The binder covered a surface of a cupin domain-containing protein from Cloacibacillus, made of strands near the start of the chain, neighbouring loops and a stretch near the C-terminus. That surface mixed aromatic and aliphatic side chains with charges of both signs. All structures and outcomes here were computed, and none was confirmed by experiment.

Target sequence: MRRPIIKNMFREEHFTAGDRCELAEVLHPMRTALPYDSYSLSHAYVEAGGRTLPHRLIKASETYVVLSGEAVIHIDGESVSLEAGSCAVVPPGAEQFIVNRGQKKLEFLCIVTPPWSAGDEEVFQAKA

Starting nanobody (VHH): EVQLVESGGGLVQAGGSLRLSCVASGITSKLNNMAWYRQPPGNERDWVATIRGGFPYYADSVKGRFTVSRDNAKNTLYLQMNSLEPEDTATYYCWDQIRDIWGQGTLVTVSS

This is the structural model for those sequences.
Amino acid sequence: MRRPIIKNMFREEHFTAGDRCELAEVLHPMRTALPYDSYSLSHAYVEAGGRTLPHRLIKASETYVVLSGEAVIHIDGESVSLEAGSCAVVPPGAEQFIVNRGQKKLEFLCIVTPPWSAGDEEVFQAKA
Amino acid sequence: EVQLVESGGGLVQAGGSLRLSCVASGITSKLNNMAWYRQPPGNERDWVATIRGGFPYYADSVKGRFTVSRDNAKNTLYLQMNSLEPEDTATYYCWDQIRDIWGQGTLVTVSS
């Protein structure tokens, strides 16, 4: 008998991730007893004036879904403006970072397939 | 001032166990972004295990044999290493990803 898995991202504890966004891992097969192992889902935010550090995922793609705020995402040197409702898919291996261009908190979801793993992520030092 | 000090390394026979400790002085928050790396003789550092947001992640080569954990009250990161093999011989380093700080390392030698 299958049962629904219910999580509320607003109740999850956020922490500063290696790329410097504030992040909660909402669904992950290794963390939430999720029997489906093809993706993970996190909720993230970046304060006004902030950005993530440049990073890449070697094997995984990462889909950003902007919930609120205004952003510019940088993918392998290309810049794209994002607004609430925007989705951006970053292919495996691409260098990426997201910049909060608004005056309020930038909030977004990250869907990572296959599920995010520390061994798959490379974070680069950004210029000040 | 933040410093990381590893301990617990030594000589052990193949099949044996060791527990490494990394004491993080000067940190007042939870240990949410800490990792173990190892550097085999003559090679580059390889990722071993990470605690991220309190959740452990492992390299394929150590899954099922190694366990990373933390004790926030003691500001200490642990690596429990079981079923050790000679290929696990390396200097083991603790890393604080947010502050980009490394410890000096602790040597583990696994003899056959």

Numbering runs sequentially along each chain and follows no antibody scheme. Mutations were always in the binder, and each design was built on and compared with the best so far, the incumbent.

The first design carried Arg52→Val in CDR2. The arginine had rested against target Phe15 and Trp116 and formed a salt bridge with Glu25. With this mutation, the predicted association deteriorated sharply. No reliable pose emerged, probably because valine has neither the reach nor the charge to engage the glutamate.

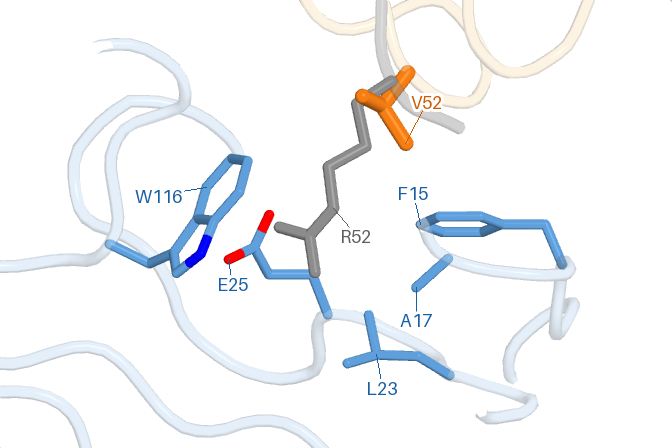
Arg52→Val, overlaid on the earlier pose, near target Phe15, Glu25 and Trp116, with the old side chain gray, the new one orange and target residues blue. These views use one predicted model apiece and draw its polar contacts as dashes; the text counts only contacts that most of the models share.

Next came Phe55→Tyr in CDR2 and Asp100→Gly in CDR3. The phenylalanine had lain against target Arg31, while the aspartate only grazed Gln125. For predicted binding, the pair was detrimental. The binder could not be placed with confidence, leaving the responsible mutation unidentified.

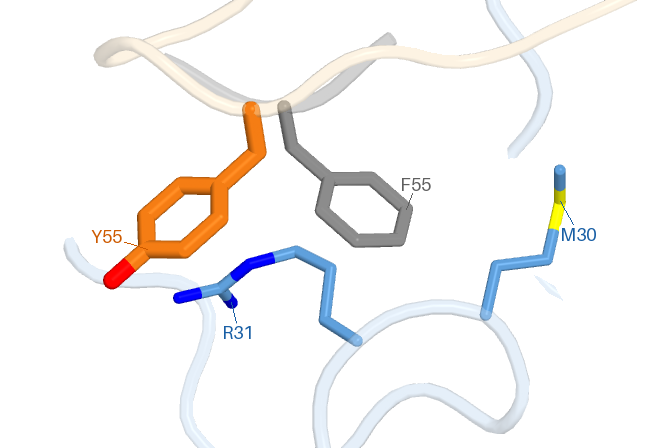
Phe55→Tyr beside target Met30 and Arg31.

Asp100→Phe, on its own, replaced that same aspartate at the edge of target Gln125. Once it was introduced, the modelled interaction strengthened, and this design became the incumbent. The ring met target Leu53, Val123, Phe124 and Gln125, and binder Gln97 also reached Val123. A largely nonpolar patch that the carboxylate had left unused was apparently now covered.

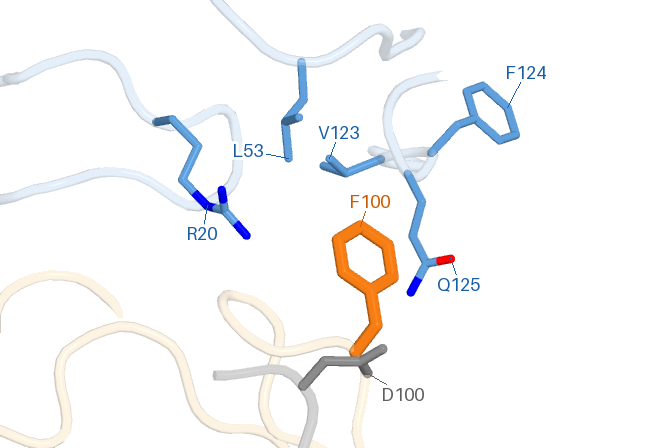
Asp100→Phe with target Leu53, Val123, Phe124 and Gln125.

Asn33→His in CDR1 was paired with Ile98→Glu in CDR3. The asparagine had hydrogen-bonded to the backbone of target Thr16 and Gly18 and touched Ala17; the isoleucine had leaned on Arg20 and bonded to it through its own backbone. Together they made for a worse predicted binder. His33 held only Gly18, and Glu98 kept the backbone bond but lost the packing, with no salt bridge to Arg20 in return. Either loss could have mattered.

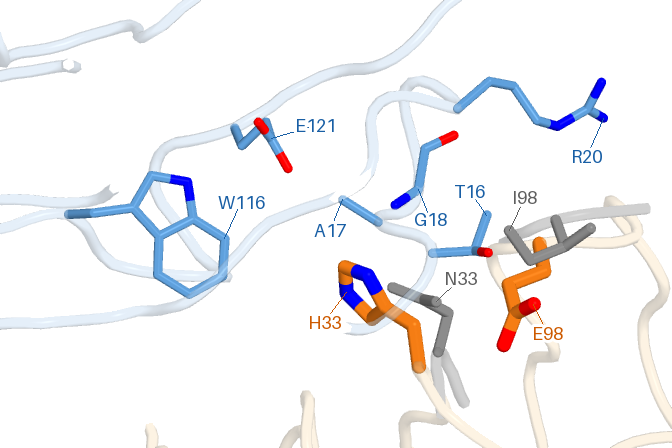
Asn33→His and Ile98→Glu near target Thr16, Ala17, Gly18 and Arg20.

Pro56→Met changed a CDR2 residue with no consistent target contact. The computed association deteriorated. Methionine found no steady partner either, so contacts did not explain the result; proline may have helped shape the loop.

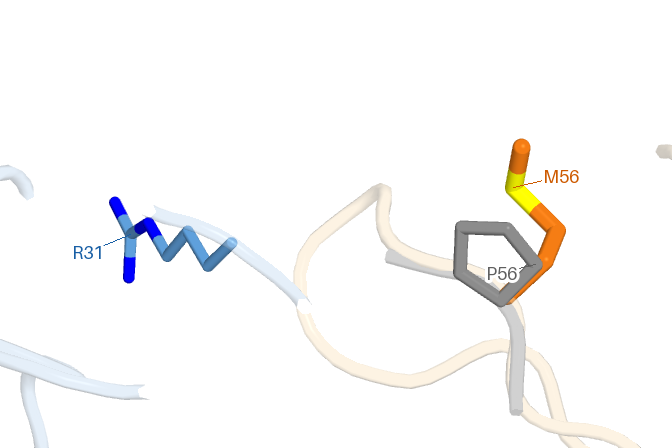
Pro56→Met near target Arg31.

Another design combined Tyr57→Asp in CDR2 with Phe100→Met. The tyrosine had sat on target Trp116 and Ala118, and the phenylalanine on Leu53 and Val123 through Gln125. The combination was predicted to be detrimental. Asp57 gained a salt bridge to target Arg31 and a hydrogen bond to the Ala118 backbone but left Trp116, while Met100 kept only Phe124 and Gln125. Binder Arg52 also lay close to the like-charged Arg31. The new polar contacts seemingly could not repay the lost aromatic packing.

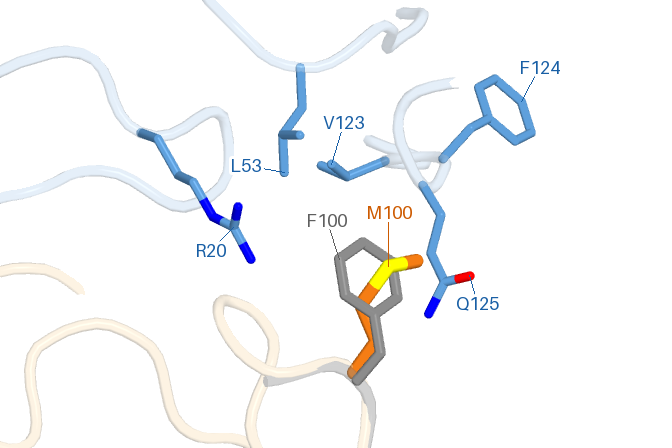
Phe100→Met with target Leu53, Val123, Phe124 and Gln125.

Arg52→Leu and Tyr57→Val replaced the partner of target Glu25 and Phe15 and the ring over Ala118, both of which had touched Trp116. Once they were introduced, the modelled interaction weakened greatly. No dependable pose remained. Losing the arginine may have sufficed, as it had earlier, though the smaller residue at 57 could have contributed.

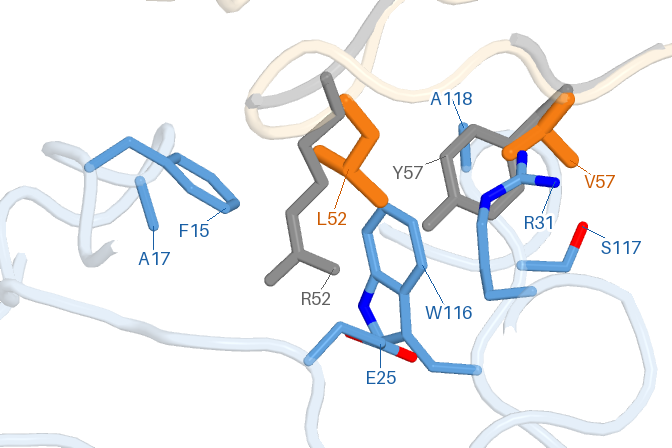
Arg52→Leu and Tyr57→Val, overlaid on the earlier pose, near target Phe15, Glu25, Trp116 and Ala118.

Gly53→Phe in CDR2 came with Gln97→Tyr in CDR3. The glycine had scarcely reached target Phe15, and the glutamine had rested on Val123. These mutations made for a better predicted binder and were carried forward. Phe53 settled against target Phe15, Ala17, Leu23 and Trp116, with a backbone hydrogen bond to Arg31, while Tyr97 stayed on Val123. Binder Arg52 left Phe15 and paired with target Glu121, and binder Lys30 lost its salt bridge to Glu13. Filling a vacant hydrophobic space was a plausible reason for the gain, although neither mutation was tested alone.

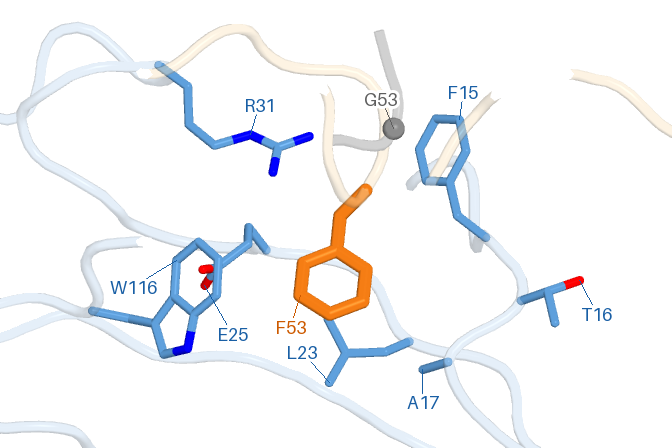
Gly53→Phe among target Phe15, Ala17, Leu23, Arg31 and Trp116.

Tyr97→Ser and Ile98→Gly changed neighbours that had covered target Val123 and the Thr16–Ala17 strand, respectively. With both, the predicted association deteriorated severely. The pose became uncertain, perhaps because CDR3 had shed nonpolar bulk and gained flexibility.

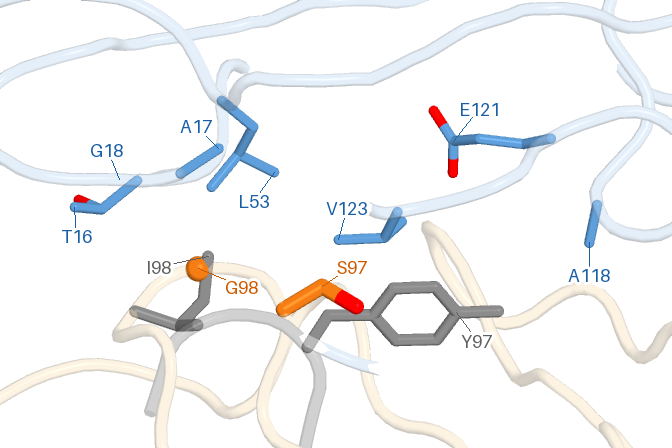
Tyr97→Ser and Ile98→Gly near target Thr16, Ala17 and Val123.

Thr50→Val and Arg52→Phe followed in CDR2. The threonine had touched target Ala118, and the arginine had engaged Trp116 and Glu121. For modelled binding, the pair was strongly detrimental. Again no trustworthy pose formed without Arg52, suggesting that bulk could not replace its charge, though Val50 may have shared the cost.

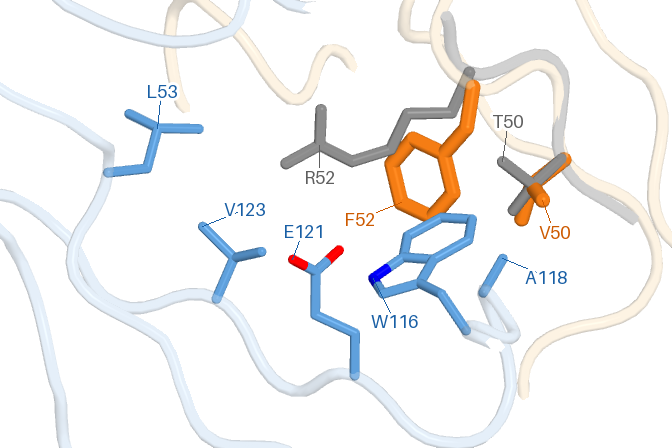
Thr50→Val and Arg52→Phe, overlaid on the earlier pose, near target Trp116, Ala118 and Glu121.

Tyr57→Trp and Tyr97→Lys replaced rings that had lain on target Trp116 and Ala118, and on Val123, respectively. Once they were introduced, the computed interaction strengthened, giving a new incumbent. Trp57 kept the tyrosine's partners and added target His28, Met30 and Ser117. Lys97 ran along target Leu53 and Val123 and formed a salt bridge with Glu121. Binder Arg52 returned to target Glu25 and binder Trp95 reached Val123, though binder Asn33 lost its bond to Thr16. Both the broader ring and a separate positive partner for each glutamate may have helped.

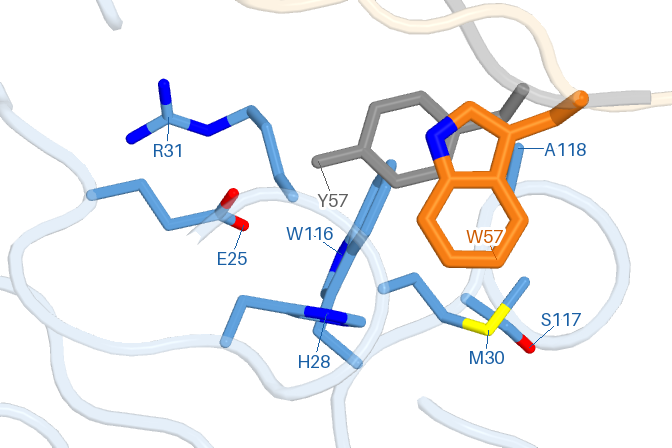
Tyr57→Trp with target His28, Met30, Trp116, Ser117 and Ala118.

Phe53→Arg altered a ring by then nestled against target Phe15, Leu23, Ala24, Glu25 and Arg31. It made for a much worse predicted binder. Arg53 formed salt bridges with target Glu13 and Glu25 and kept Phe15, but left Leu23 and Ala24 and sat near the positive Arg31. Binder Trp95 and Lys97 also slipped off target Val123. Lost packing and charge repulsion probably outweighed the new ion pairs.

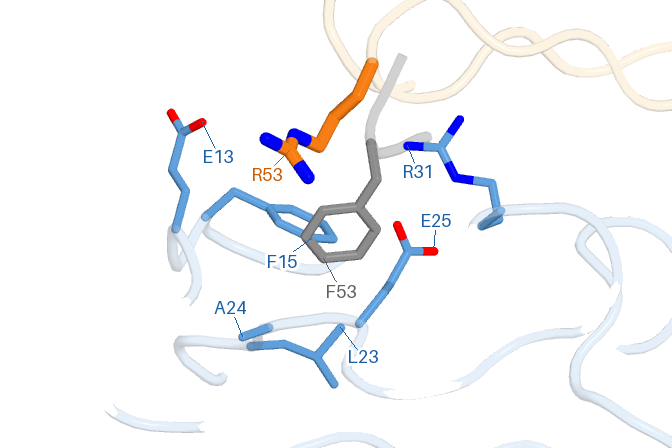
Phe53→Arg among target Glu13, Phe15, Leu23, Glu25 and Arg31.

Phe100→Met was then tried alone, where the ring had covered target Val123, Phe124 and Gln125. The modelled association deteriorated. Methionine made no lasting contact, and binder Lys97 lost target Val123, suggesting that the rigid ring had also steadied its neighbours.

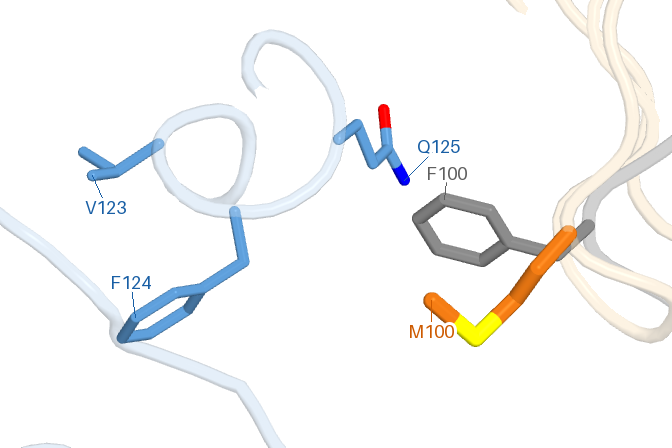
Phe100→Met beside target Val123, Phe124 and Gln125.

Ile98→Asn and Phe100→Leu changed the residues resting on target Thr16 and Ala17 and on Val123 through Gln125. For predicted binding, they were highly detrimental. Asn98 touched only target Phe15, and Leu100 only target Leu53, while binder Phe53 came away from Leu23. CDR3 appeared to have lost its hold on both flanks.

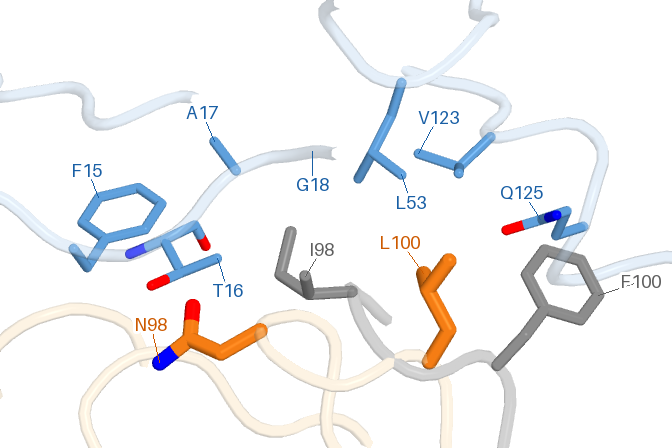
Ile98→Asn and Phe100→Leu near target Phe15, Thr16, Ala17, Leu53, Val123 and Gln125.

Lys97→Asp was combined with Ile98→Leu. The lysine had engaged target Leu53, Val123 and Glu121, and the isoleucine Thr16 and Ala17. Once these were introduced, the computed interaction weakened drastically. No credible pose was found. Placing a negative charge near Glu121 was the likelier cause, but leucine's different branching could not be excluded.

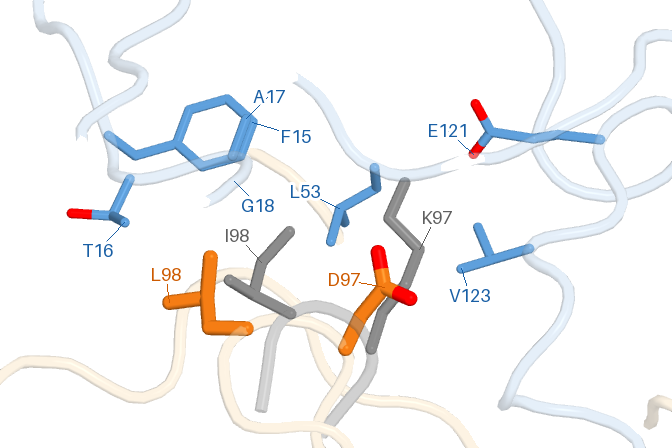
Lys97→Asp and Ile98→Leu near target Thr16, Ala17, Glu121 and Val123.

Asn32→Pro in CDR1 accompanied Phe53→Leu. Both original residues had touched target Phe15, with the ring also covering Leu23 through Glu25 and Arg31. The pair made for a far worse predicted binder. Pro32 stayed on Phe15, while binder Leu53 touched target Glu13, Phe15 and Arg31 but missed Leu23 through Glu25. Leucine may have underfilled the space, or proline may have distorted CDR1.

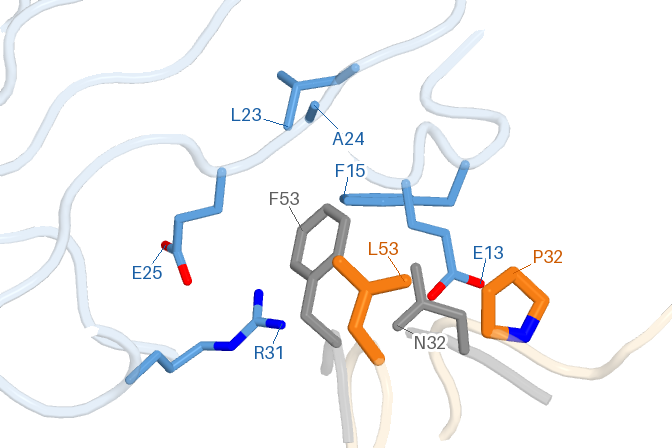
Asn32→Pro and Phe53→Leu with target Glu13, Phe15, Leu23, Glu25 and Arg31.

Asn32→Tyr and Lys97→Arg replaced the asparagine on target Phe15 and the lysine spanning Leu53, Val123 and Glu121. With these mutations, the predicted association seemed to hold, and the incumbent stayed. Tyr32 remained on Phe15, and Arg97 kept the salt bridge but lost the lysine's packing. Binder Asn33 regained its bond to the target Thr16 backbone, so small gains and losses may have cancelled.

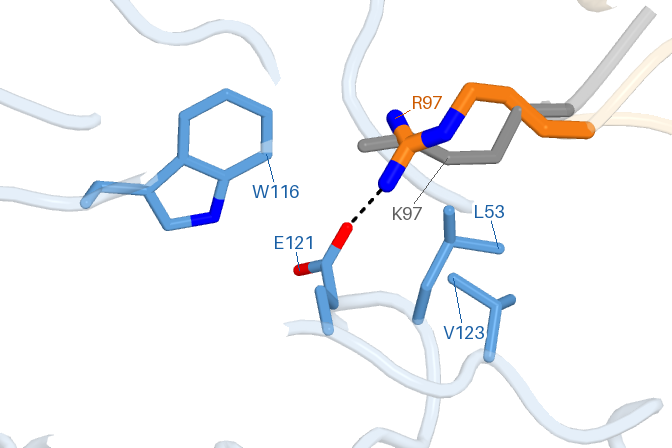
Lys97→Arg near target Leu53, Glu121 and Val123.

The best design overall was the one that introduced Trp57 and Lys97. It differed from the start by Gly53→Phe, Tyr57→Trp, Gln97→Lys and Asp100→Phe, had a confidently modelled interface, and was predicted to bind far better.

Final sequence: EVQLVESGGGLVQAGGSLRLSCVASGITSKLNNMAWYRQPPGNERDWVATIRFGFPWYADSVKGRFTVSRDNAKNTLYLQMNSLEPEDTATYYCWDKIRFIWGQGTLVTVSS

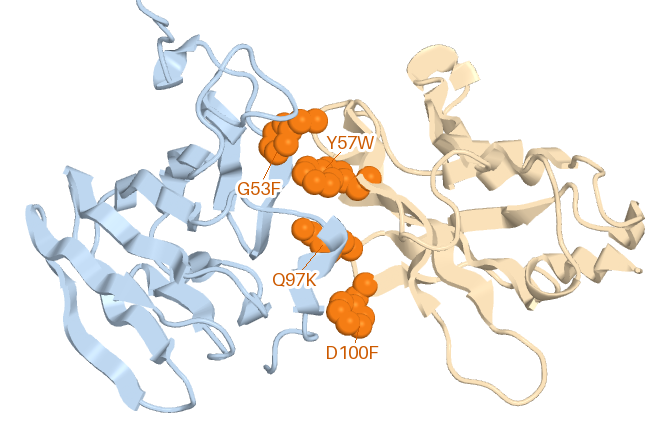
The whole final complex, with the target pale blue, the binder pale orange and side chains that differ from the start as orange spheres.

The predictions favored broad aromatic packing supported by well-placed positive charges. They favored phenylalanine at binder position 53 against target Phe15 and Leu23, and at 100 against Val123 through Gln125. Tryptophan at 57, spanning target His28, Met30 and Trp116 through Ala118, and a long basic residue at 97, facing Glu121, were favored as a pair. Arginine at 52, partnering target Glu25, appeared indispensable, since every design without it lost a reliable pose. Pro56 was worth keeping despite its lack of contacts, and probably so was Ile98 on target Thr16 and Ala17, although it was never changed alone.

The models argued against hydrophobic replacements for Arg52, a positive charge at 53 beside target Arg31, aliphatic substitutes for the interface rings and, less certainly, an acid at 97. New salt bridges did not rescue predicted binding in the designs that gave up aromatic packing to make them.